Residue by residue: a designed minibinder against a Massilia lipoprotein

The target is a CC0125/CC1285 family lipoprotein from Massilia, and the sequence shown may be one domain of it. Nothing here was measured in a laboratory: the structures and the effects on binding are all computational predictions.

Target sequence: MHNLTASRRLALMSILAATLTACSTAYQDGRSSSLLKNPRGGYDEEKGPGGLIKVRYVGNREILMYQVQHYALYRCAEIAQREGSPYFALYQTLADALQDRRADTVRPTTLLGIPHAEVYIQLHPAAGPGLLSTARRLSDLKPIVFKDPT

Starting binder, 87 residues: VLRRLLSSPRLRRVIRRAERMVASDDGSFSESDLEEVMRVVAQVMLEEAERHHHHHHHHHHHEVEEEVREMARRLARQFRALYRRRQ

In the modelled complex, the starting binder meets the target through its helix 2, the loop that follows, and its helix 3. On helix 2, Arg10 hydrogen-bonds to the target's Gln99 but also sits near Arg101, a like charge. Val14 rests against Gln99, Arg17 hydrogen-bonds to the backbone of Ala97 and lies along Leu98 and Asp100, and Met21 covers Pro49, Leu94 and Leu98. In the loop, Ser28 touches Lys47 and Phe29 touches Pro49. On helix 3, Glu36 meets Leu94, Val40 meets Ala95 and Leu98, and Val44 meets Gln99. The target thus offers a largely nonpolar patch with polar and charged residues at its edge.

Each design below changes the parent, meaning the best binder so far. An edit predicted to improve binding is carried forward into the parent; any other edit is dropped.

1. Arg39 is on the binder's helix 3 and has no steady contact with the target. Hypothetically, would R39Y make this binder worse at binding the target or better?

Result: Worse, by prediction, and the parent stays as it is. The model does not settle on a reliable placement for the tyrosine design, so there are no new contacts to read. Since Arg39 does not hold the target to begin with, the contacts leave the loss unexplained.

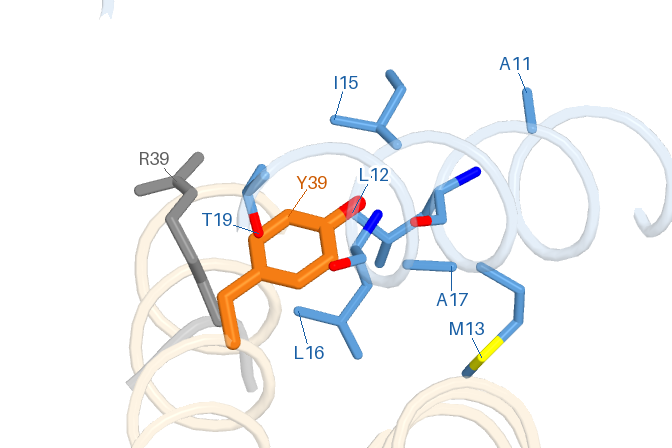
R39Y, with the old side chain in gray, the new one in orange and the target's residues, among them Met13, Ile15 and Leu16, in blue. The close-ups each come from a single predicted structure, whose polar contacts are dashed; a bond that most other predictions lack is treated as absent in the text.

2. Ala76 is on helix 4, away from the main contact surface, and touches nothing on the target steadily. What happens to predicted binding if we go with A76E, which puts a long, negatively charged side chain in place of a very small one?

Result: It gets much weaker, and the edit is dropped. Again the complex cannot be placed with confidence. The change in size and charge is drastic, but the contacts do not show why it costs so much.

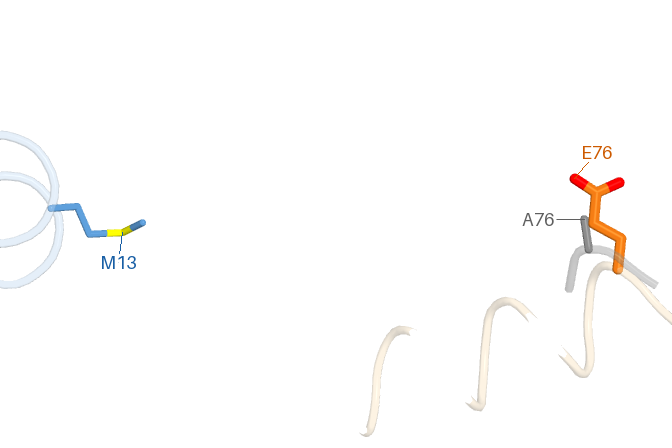
A76E, with the target's Met13.

3. Val1 is in the loop at the very start of the binder, with no steady target contact. Is the V1M variant worth synthesizing if the goal is a binder predicted to hold the target more tightly?

Result: Yes, likely worth it; the prediction is plainly better, and Met1 is carried forward. Yet the methionine makes no steady contact with the target either. Both residues are nonpolar, and nothing at the interface accounts for the gain.

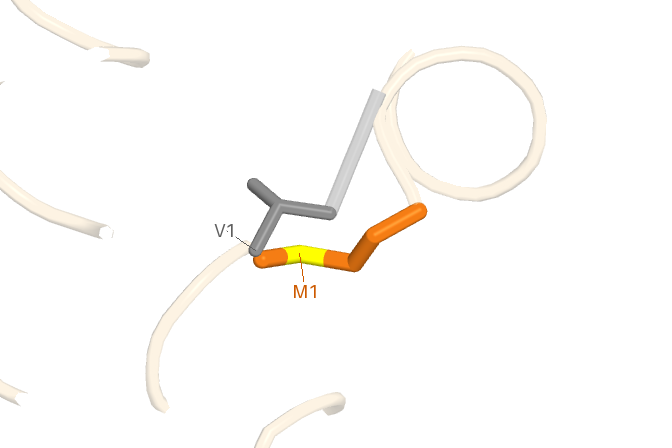
V1M, where no target residue is close enough to be drawn.

4. Phe29 is in the loop between helices 2 and 3, where its ring rests against the target's Pro49. Explain what F29Y, which adds a hydroxyl to that ring, does to the predicted binding of the binder.

Result: It impairs binding, according to the prediction, and Phe29 stays. Tyr29 still lies against Pro49, and Arg17 picks up a hydrogen bond to the backbone of Ala97. Against that, Met21 and Asp33 lose their contacts with Leu94, and Val40 loses its contact with Gln99. A likely reason is that the added polar group brings no new partner of its own while contacts elsewhere slip.

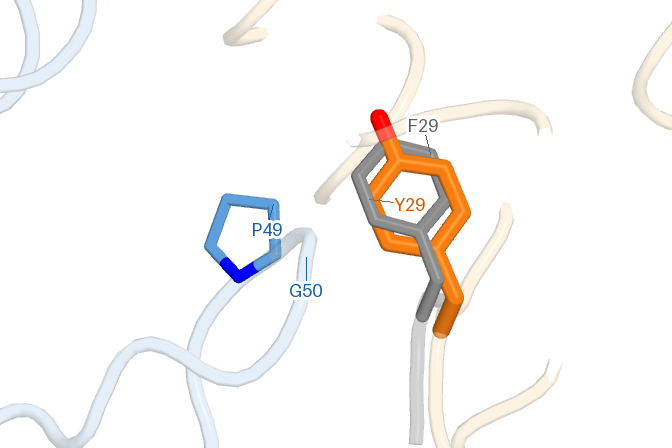
F29Y, with the target's Pro49 and Gly50.

5. Val14, on helix 2, rests against the target's Gln99. Is this binder improved by V14F, which swaps a compact nonpolar side chain for a large aromatic one?

Result: It appears not; predicted binding worsens greatly, and Val14 is kept. No dependable pose comes out for the phenylalanine design, so its contacts are unknown. The ring is probably too bulky for the space that valine fills.

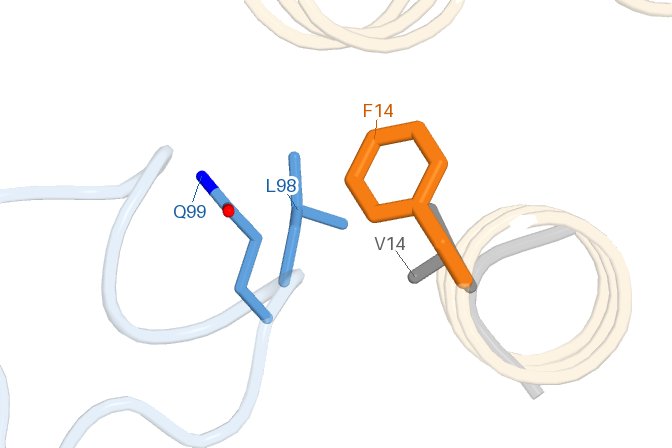
V14F, with the target's Leu98 and Gln99.

6. Met21, near the end of helix 2, lies against four target residues in the parent: Pro49, Leu94, Ala97 and Leu98. If you can, please tell me: with the M21Q variant, does the binder become less sticky toward the target?

Result: Yes, much less sticky, as far as the model can tell, and Met21 remains. The glutamine design has no trustworthy placement. The two side chains are similar in length, so the likely problem is polarity: glutamine's amide suits this nonpolar patch poorly.

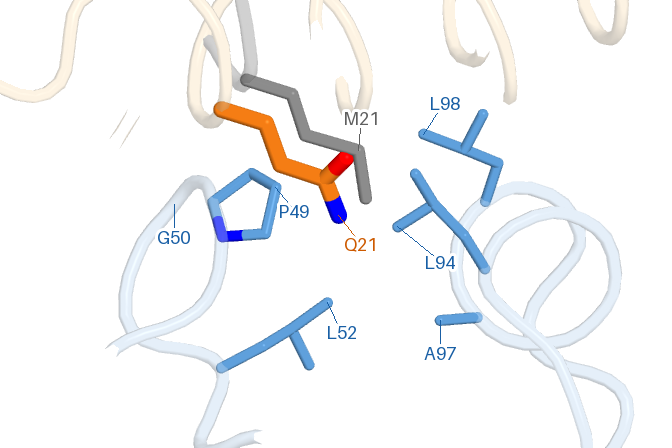
M21Q, with the target's Pro49, Gly50, Leu52, Leu94, Ala97 and Leu98.

7. Arg17, on helix 2, does several jobs in the parent. It hydrogen-bonds to the backbone of the target's Leu98, lies along Leu98 itself, and forms a salt bridge with Asp100. Hypothetically, would R17Y make this binder worse at binding the target or better?

Result: Worse, the model expects, and the arginine is retained. Tyr17 still lies against Leu98, but the hydrogen bond and the salt bridge are both gone. Tyrosine has no positive charge to offer Asp100, which probably explains at least part of the loss.

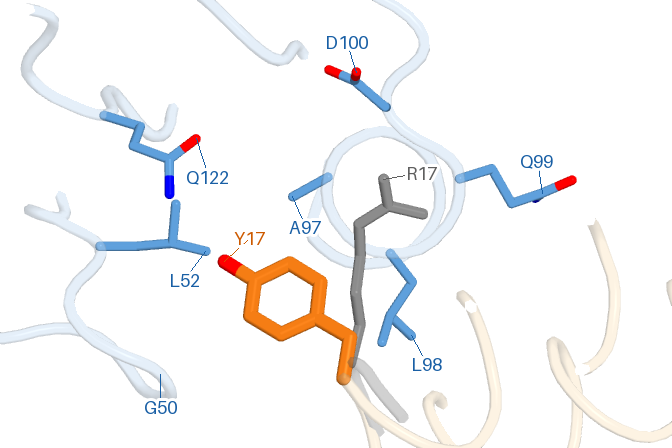
R17Y, with target residues including Ala97, Leu98, Gln99 and Asp100.

8. This design changes Arg17 again, along with Ser24, a loop residue that only grazes the target's Pro49 and Gly50. Arg17 has the same three roles as before. What happens to predicted binding if we go with R17Q/S24Q?

Result: It gets weaker, and neither edit is kept. Gln17 keeps its contact with Leu98 but loses the hydrogen bond and the salt bridge, while Gln24 just brushes Gly50. The lost charge at position 17 is a likely contributor, though the two edits came together and their effects can't be separated.

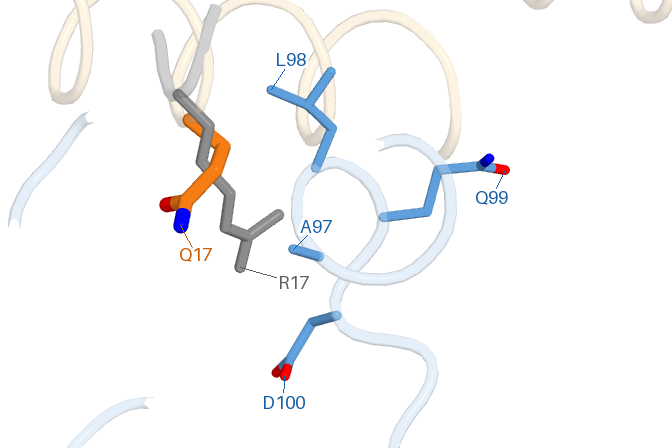
R17Q, with the target's Ala97, Leu98, Gln99 and Asp100.

9. Arg10, on helix 2, hydrogen-bonds to the target's Gln99 while sitting near the like-charged Arg101. Glu36, on helix 3, makes only slight contact with Ala95. Is the R10F/E36K variant worth synthesizing if the goal is stronger predicted binding?

Result: No, it probably binds much worse, and both original residues stay. The model gives no reliable arrangement for the new side chains. Phenylalanine's side chain cannot hydrogen-bond to Gln99 as arginine's does, which may matter, but the pair does not show which edit does the damage.

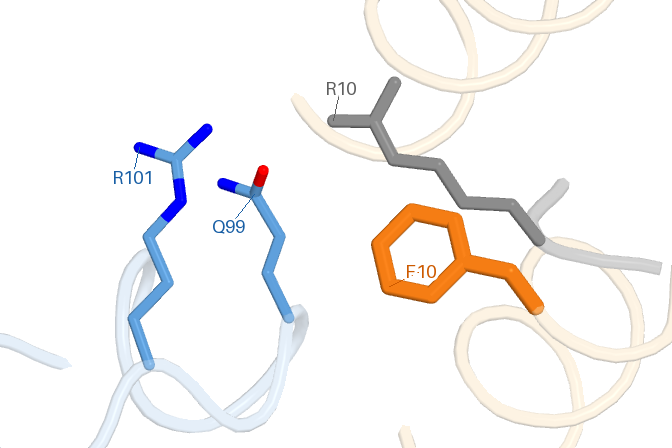
R10F, with the target's Gln99 and Arg101.

10. Back to Met21 on helix 2, which still covers Pro49, Leu94, Ala97 and Leu98 of the target. Explain what M21Y, which brings in a large aromatic ring, does to the predicted binding of the binder.

Result: It enhances binding, and the predicted gain is large, so Tyr21 joins the parent. The tyrosine keeps all four of methionine's contacts and adds Gly50 and Leu52. Nearby, the binder's Arg20 gains a hydrogen bond to the backbone of Gly50. The likely reason is the ring's broad surface, which covers more of this patch.

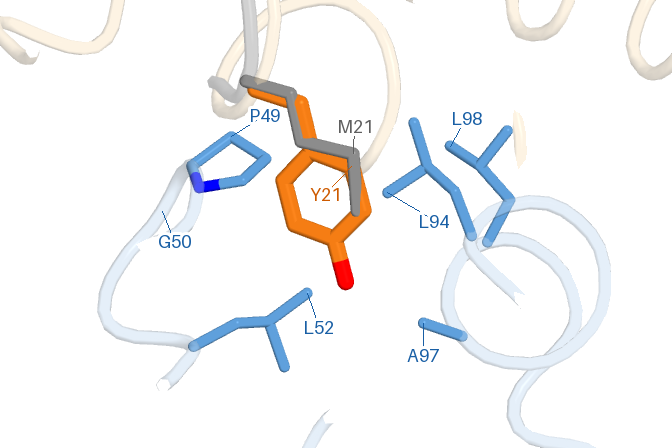
M21Y, with the target's Pro49, Gly50, Leu52, Leu94, Ala97 and Leu98.

11. Val14 on helix 2 comes up again, still resting against the target's Gln99. Is this binder improved by V14S, which makes the side chain smaller and polar?

Result: It appears not; binding is predicted to worsen greatly, and valine stays. Ser14 loses the contact with Gln99 and has only a faint touch on Leu98. Ser28 gains a contact with Lys47, which evidently does not make up for it. Serine probably offers too little nonpolar surface here.

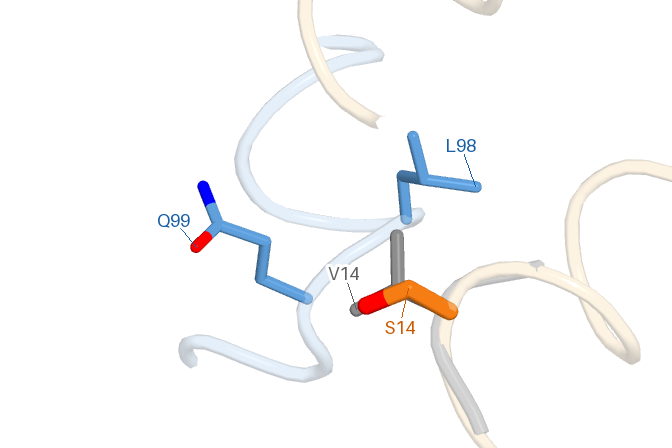
V14S, with the target's Leu98 and Gln99.

12. In the current parent, Arg17 hydrogen-bonds to the backbone of the target's Ala97, lies along Leu98 and Asp100, and pairs its charge with Asp100. If you can, please tell me: with the R17E variant, which reverses that charge, does the binder become less sticky toward the target?

Result: Yes, far less sticky by prediction, and Arg17 is kept. The glutamate design cannot be placed with any certainty. The likely reason is simple electrostatics: a negative side chain would face the negative Asp100, turning an attraction into a repulsion.

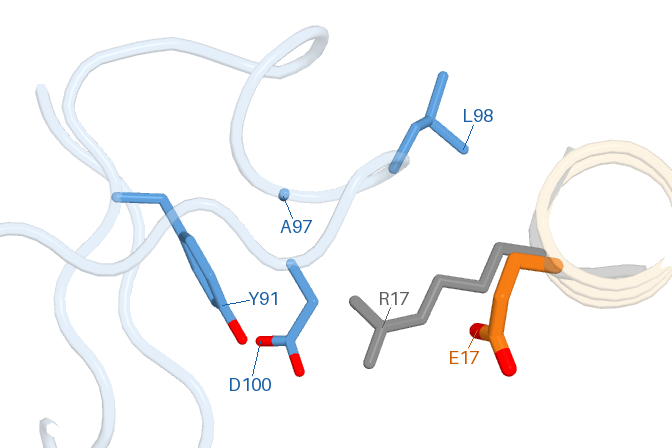
R17E, with the target's Tyr91, Ala97, Leu98 and Asp100.

13. Tyr21 on helix 2 now covers Pro49, Gly50, Leu52, Leu94, Ala97 and Leu98 of the target, while Val37 on helix 3 rests against Leu98. Hypothetically, would Y21L/V37T make this binder worse at binding the target or better?

Result: Much worse, the prediction says, and both edits are dropped. The binder shifts on the target. Leu21 keeps Gly50, Leu52 and Leu98 but loses Pro49, Leu94 and Ala97, while Thr37 still meets Leu98. Arg17 gains a hydrogen bond to Tyr91 and Glu36 a contact with Leu94, but Arg20 and Ser28 lose their hydrogen bonds to the backbones of Gly50 and Lys47. Losing the aromatic ring probably hurts, though the paired edit leaves its share uncertain.

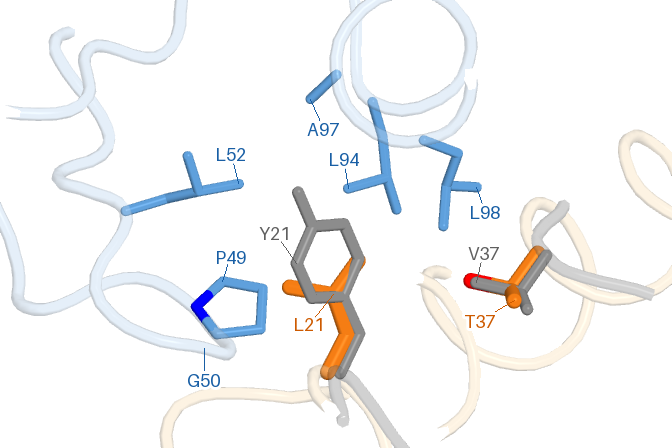
Y21L/V37T, with the target's Pro49, Gly50, Leu52, Leu94, Ala97 and Leu98.

14. Two neighbors on helix 3 change here. Glu36 makes slight contact with the target's Ala95, and Val37 rests against Leu98. What happens to predicted binding if we go with E36I/V37A?

Result: It improves plainly, and both edits are carried forward. Ile36 now sits firmly against Ala95, and Ala37 keeps the contact with Leu98 despite its smaller size. In the loop, Ser28 trades its hydrogen bond to the backbone of Lys47 for one to the backbone of Gly48, and also touches Gly48 and Pro49. A nonpolar side chain beside Ala95 is a plausible source of the gain, but the pair does not prove it.

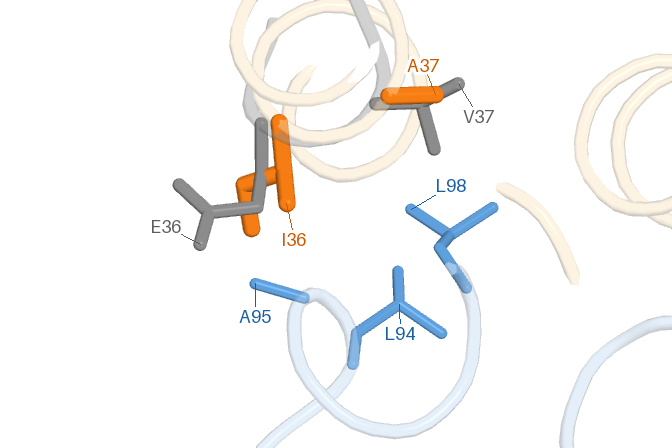
E36I/V37A, with the target's Leu94, Ala95 and Leu98.

15. Ser24, in the loop after helix 2, now rests against the target's Pro49 and hydrogen-bonds to the backbone of Gly50. His62, on helix 4, has no steady target contact. Is the S24H/H62R variant worth synthesizing if the goal is to raise the predicted affinity?

Result: No, it probably binds much worse, and the parent is unchanged. His24 still meets Pro49 but loses the hydrogen bond to Gly50, and Ser28 lets go of Pro49. Arg62 touches nothing steadily. The bulkier histidine may fit this spot less well than serine, although the effect of the second edit is not isolated.

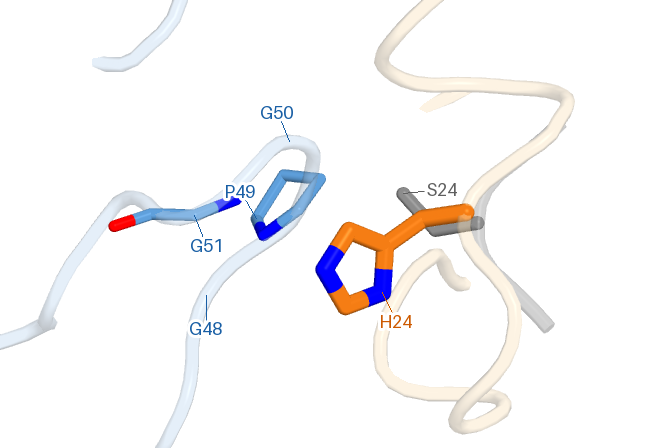
S24H, with the target's Gly48, Pro49, Gly50 and Gly51.

16. His54 is on helix 3, in the binder's run of histidines, and makes no steady contact with the target. Explain what H54R, which adds a lasting positive charge, does to the predicted binding of the binder.

Result: It leaves binding about unchanged in the prediction, so the parent keeps His54. The arginine finds no steady target contact either, which is consistent with a position that has little say in binding.

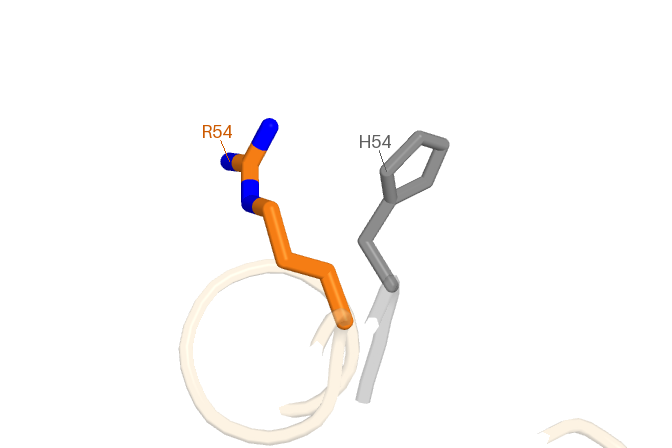
H54R, where no target residue is close enough to be drawn.

17. Glu47, on helix 3, also lacks a steady contact with the target. Is this binder improved by E47D, which shortens the side chain but keeps its negative charge?

Result: It appears not; nothing much changes in the prediction, and Glu47 stays. Asp47 makes no steady contact either. With the charge preserved and no partner gained or lost, a flat outcome is unsurprising.

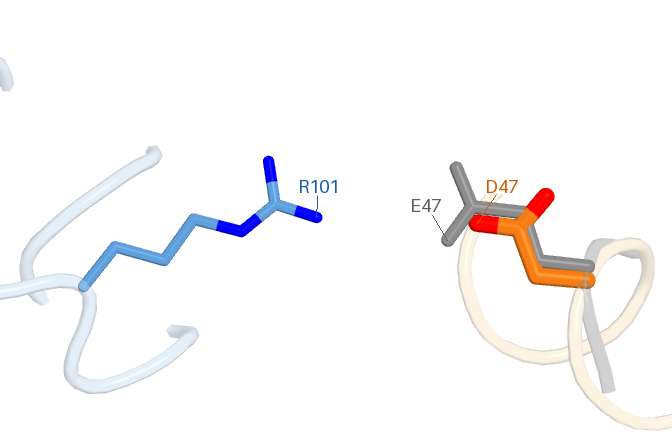
E47D, with the target's Arg101.

The best design overall is therefore the parent left by E36I/V37A. It differs from the starting binder by V1M, M21Y and E36I/V37A, and it is predicted to bind far better than the start.

Final binder: MLRRLLSSPRLRRVIRRAERYVASDDGSFSESDLEIAMRVVAQVMLEEAERHHHHHHHHHHHEVEEEVREMARRLARQFRALYRRRQ

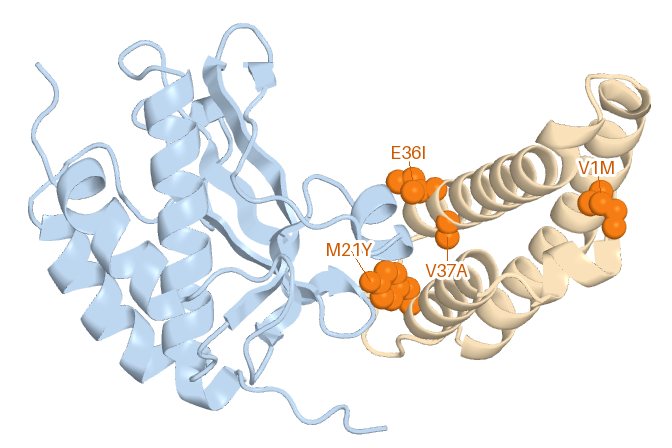
The whole final complex, with the target in pale blue, the binder in pale orange and the side chains that differ from the start as orange spheres.

What does this target want from a binder? Above all, the predictions favor a broad aromatic side chain at position 21, over the patch formed by Pro49, Gly50, Leu52, Leu94, Ala97 and Leu98. Tyrosine is predicted to do better there than methionine, and glutamine to do badly. Leucine also fares badly in the model, though only alongside a second edit.

Position 17 favors arginine, which can pair with Asp100, lie along Leu98 and hydrogen-bond to the target's backbone. In the predictions tyrosine loses ground and glutamate loses much more; glutamine, tried only with a second edit, also falls short of arginine. A negative charge here is the clearest thing to avoid.

Position 14 favors a compact nonpolar residue. Valine is predicted to outperform both the larger phenylalanine and the smaller, polar serine. At position 29, the model prefers phenylalanine against Pro49 to tyrosine. Small Ser24 appears to suit the space by Pro49 and Gly50, since designs with glutamine or histidine there are predicted to do worse, but each carried another edit. Arg10 is probably worth keeping for its hydrogen bond to Gln99, with the same caution.

On helix 3, isoleucine at 36 and alanine at 37 are predicted to work well together beside Ala95 and Leu98; which one matters more is unknown. Val40 and Val44 extend this nonpolar face toward Gln99 but were never varied.

Finally, distance from the target does not make a position safe to change. Edits at 47 and 54 have little predicted effect, yet those at 39 and 76 are predicted to hurt and the one at 1 to help, all without a contact to explain it.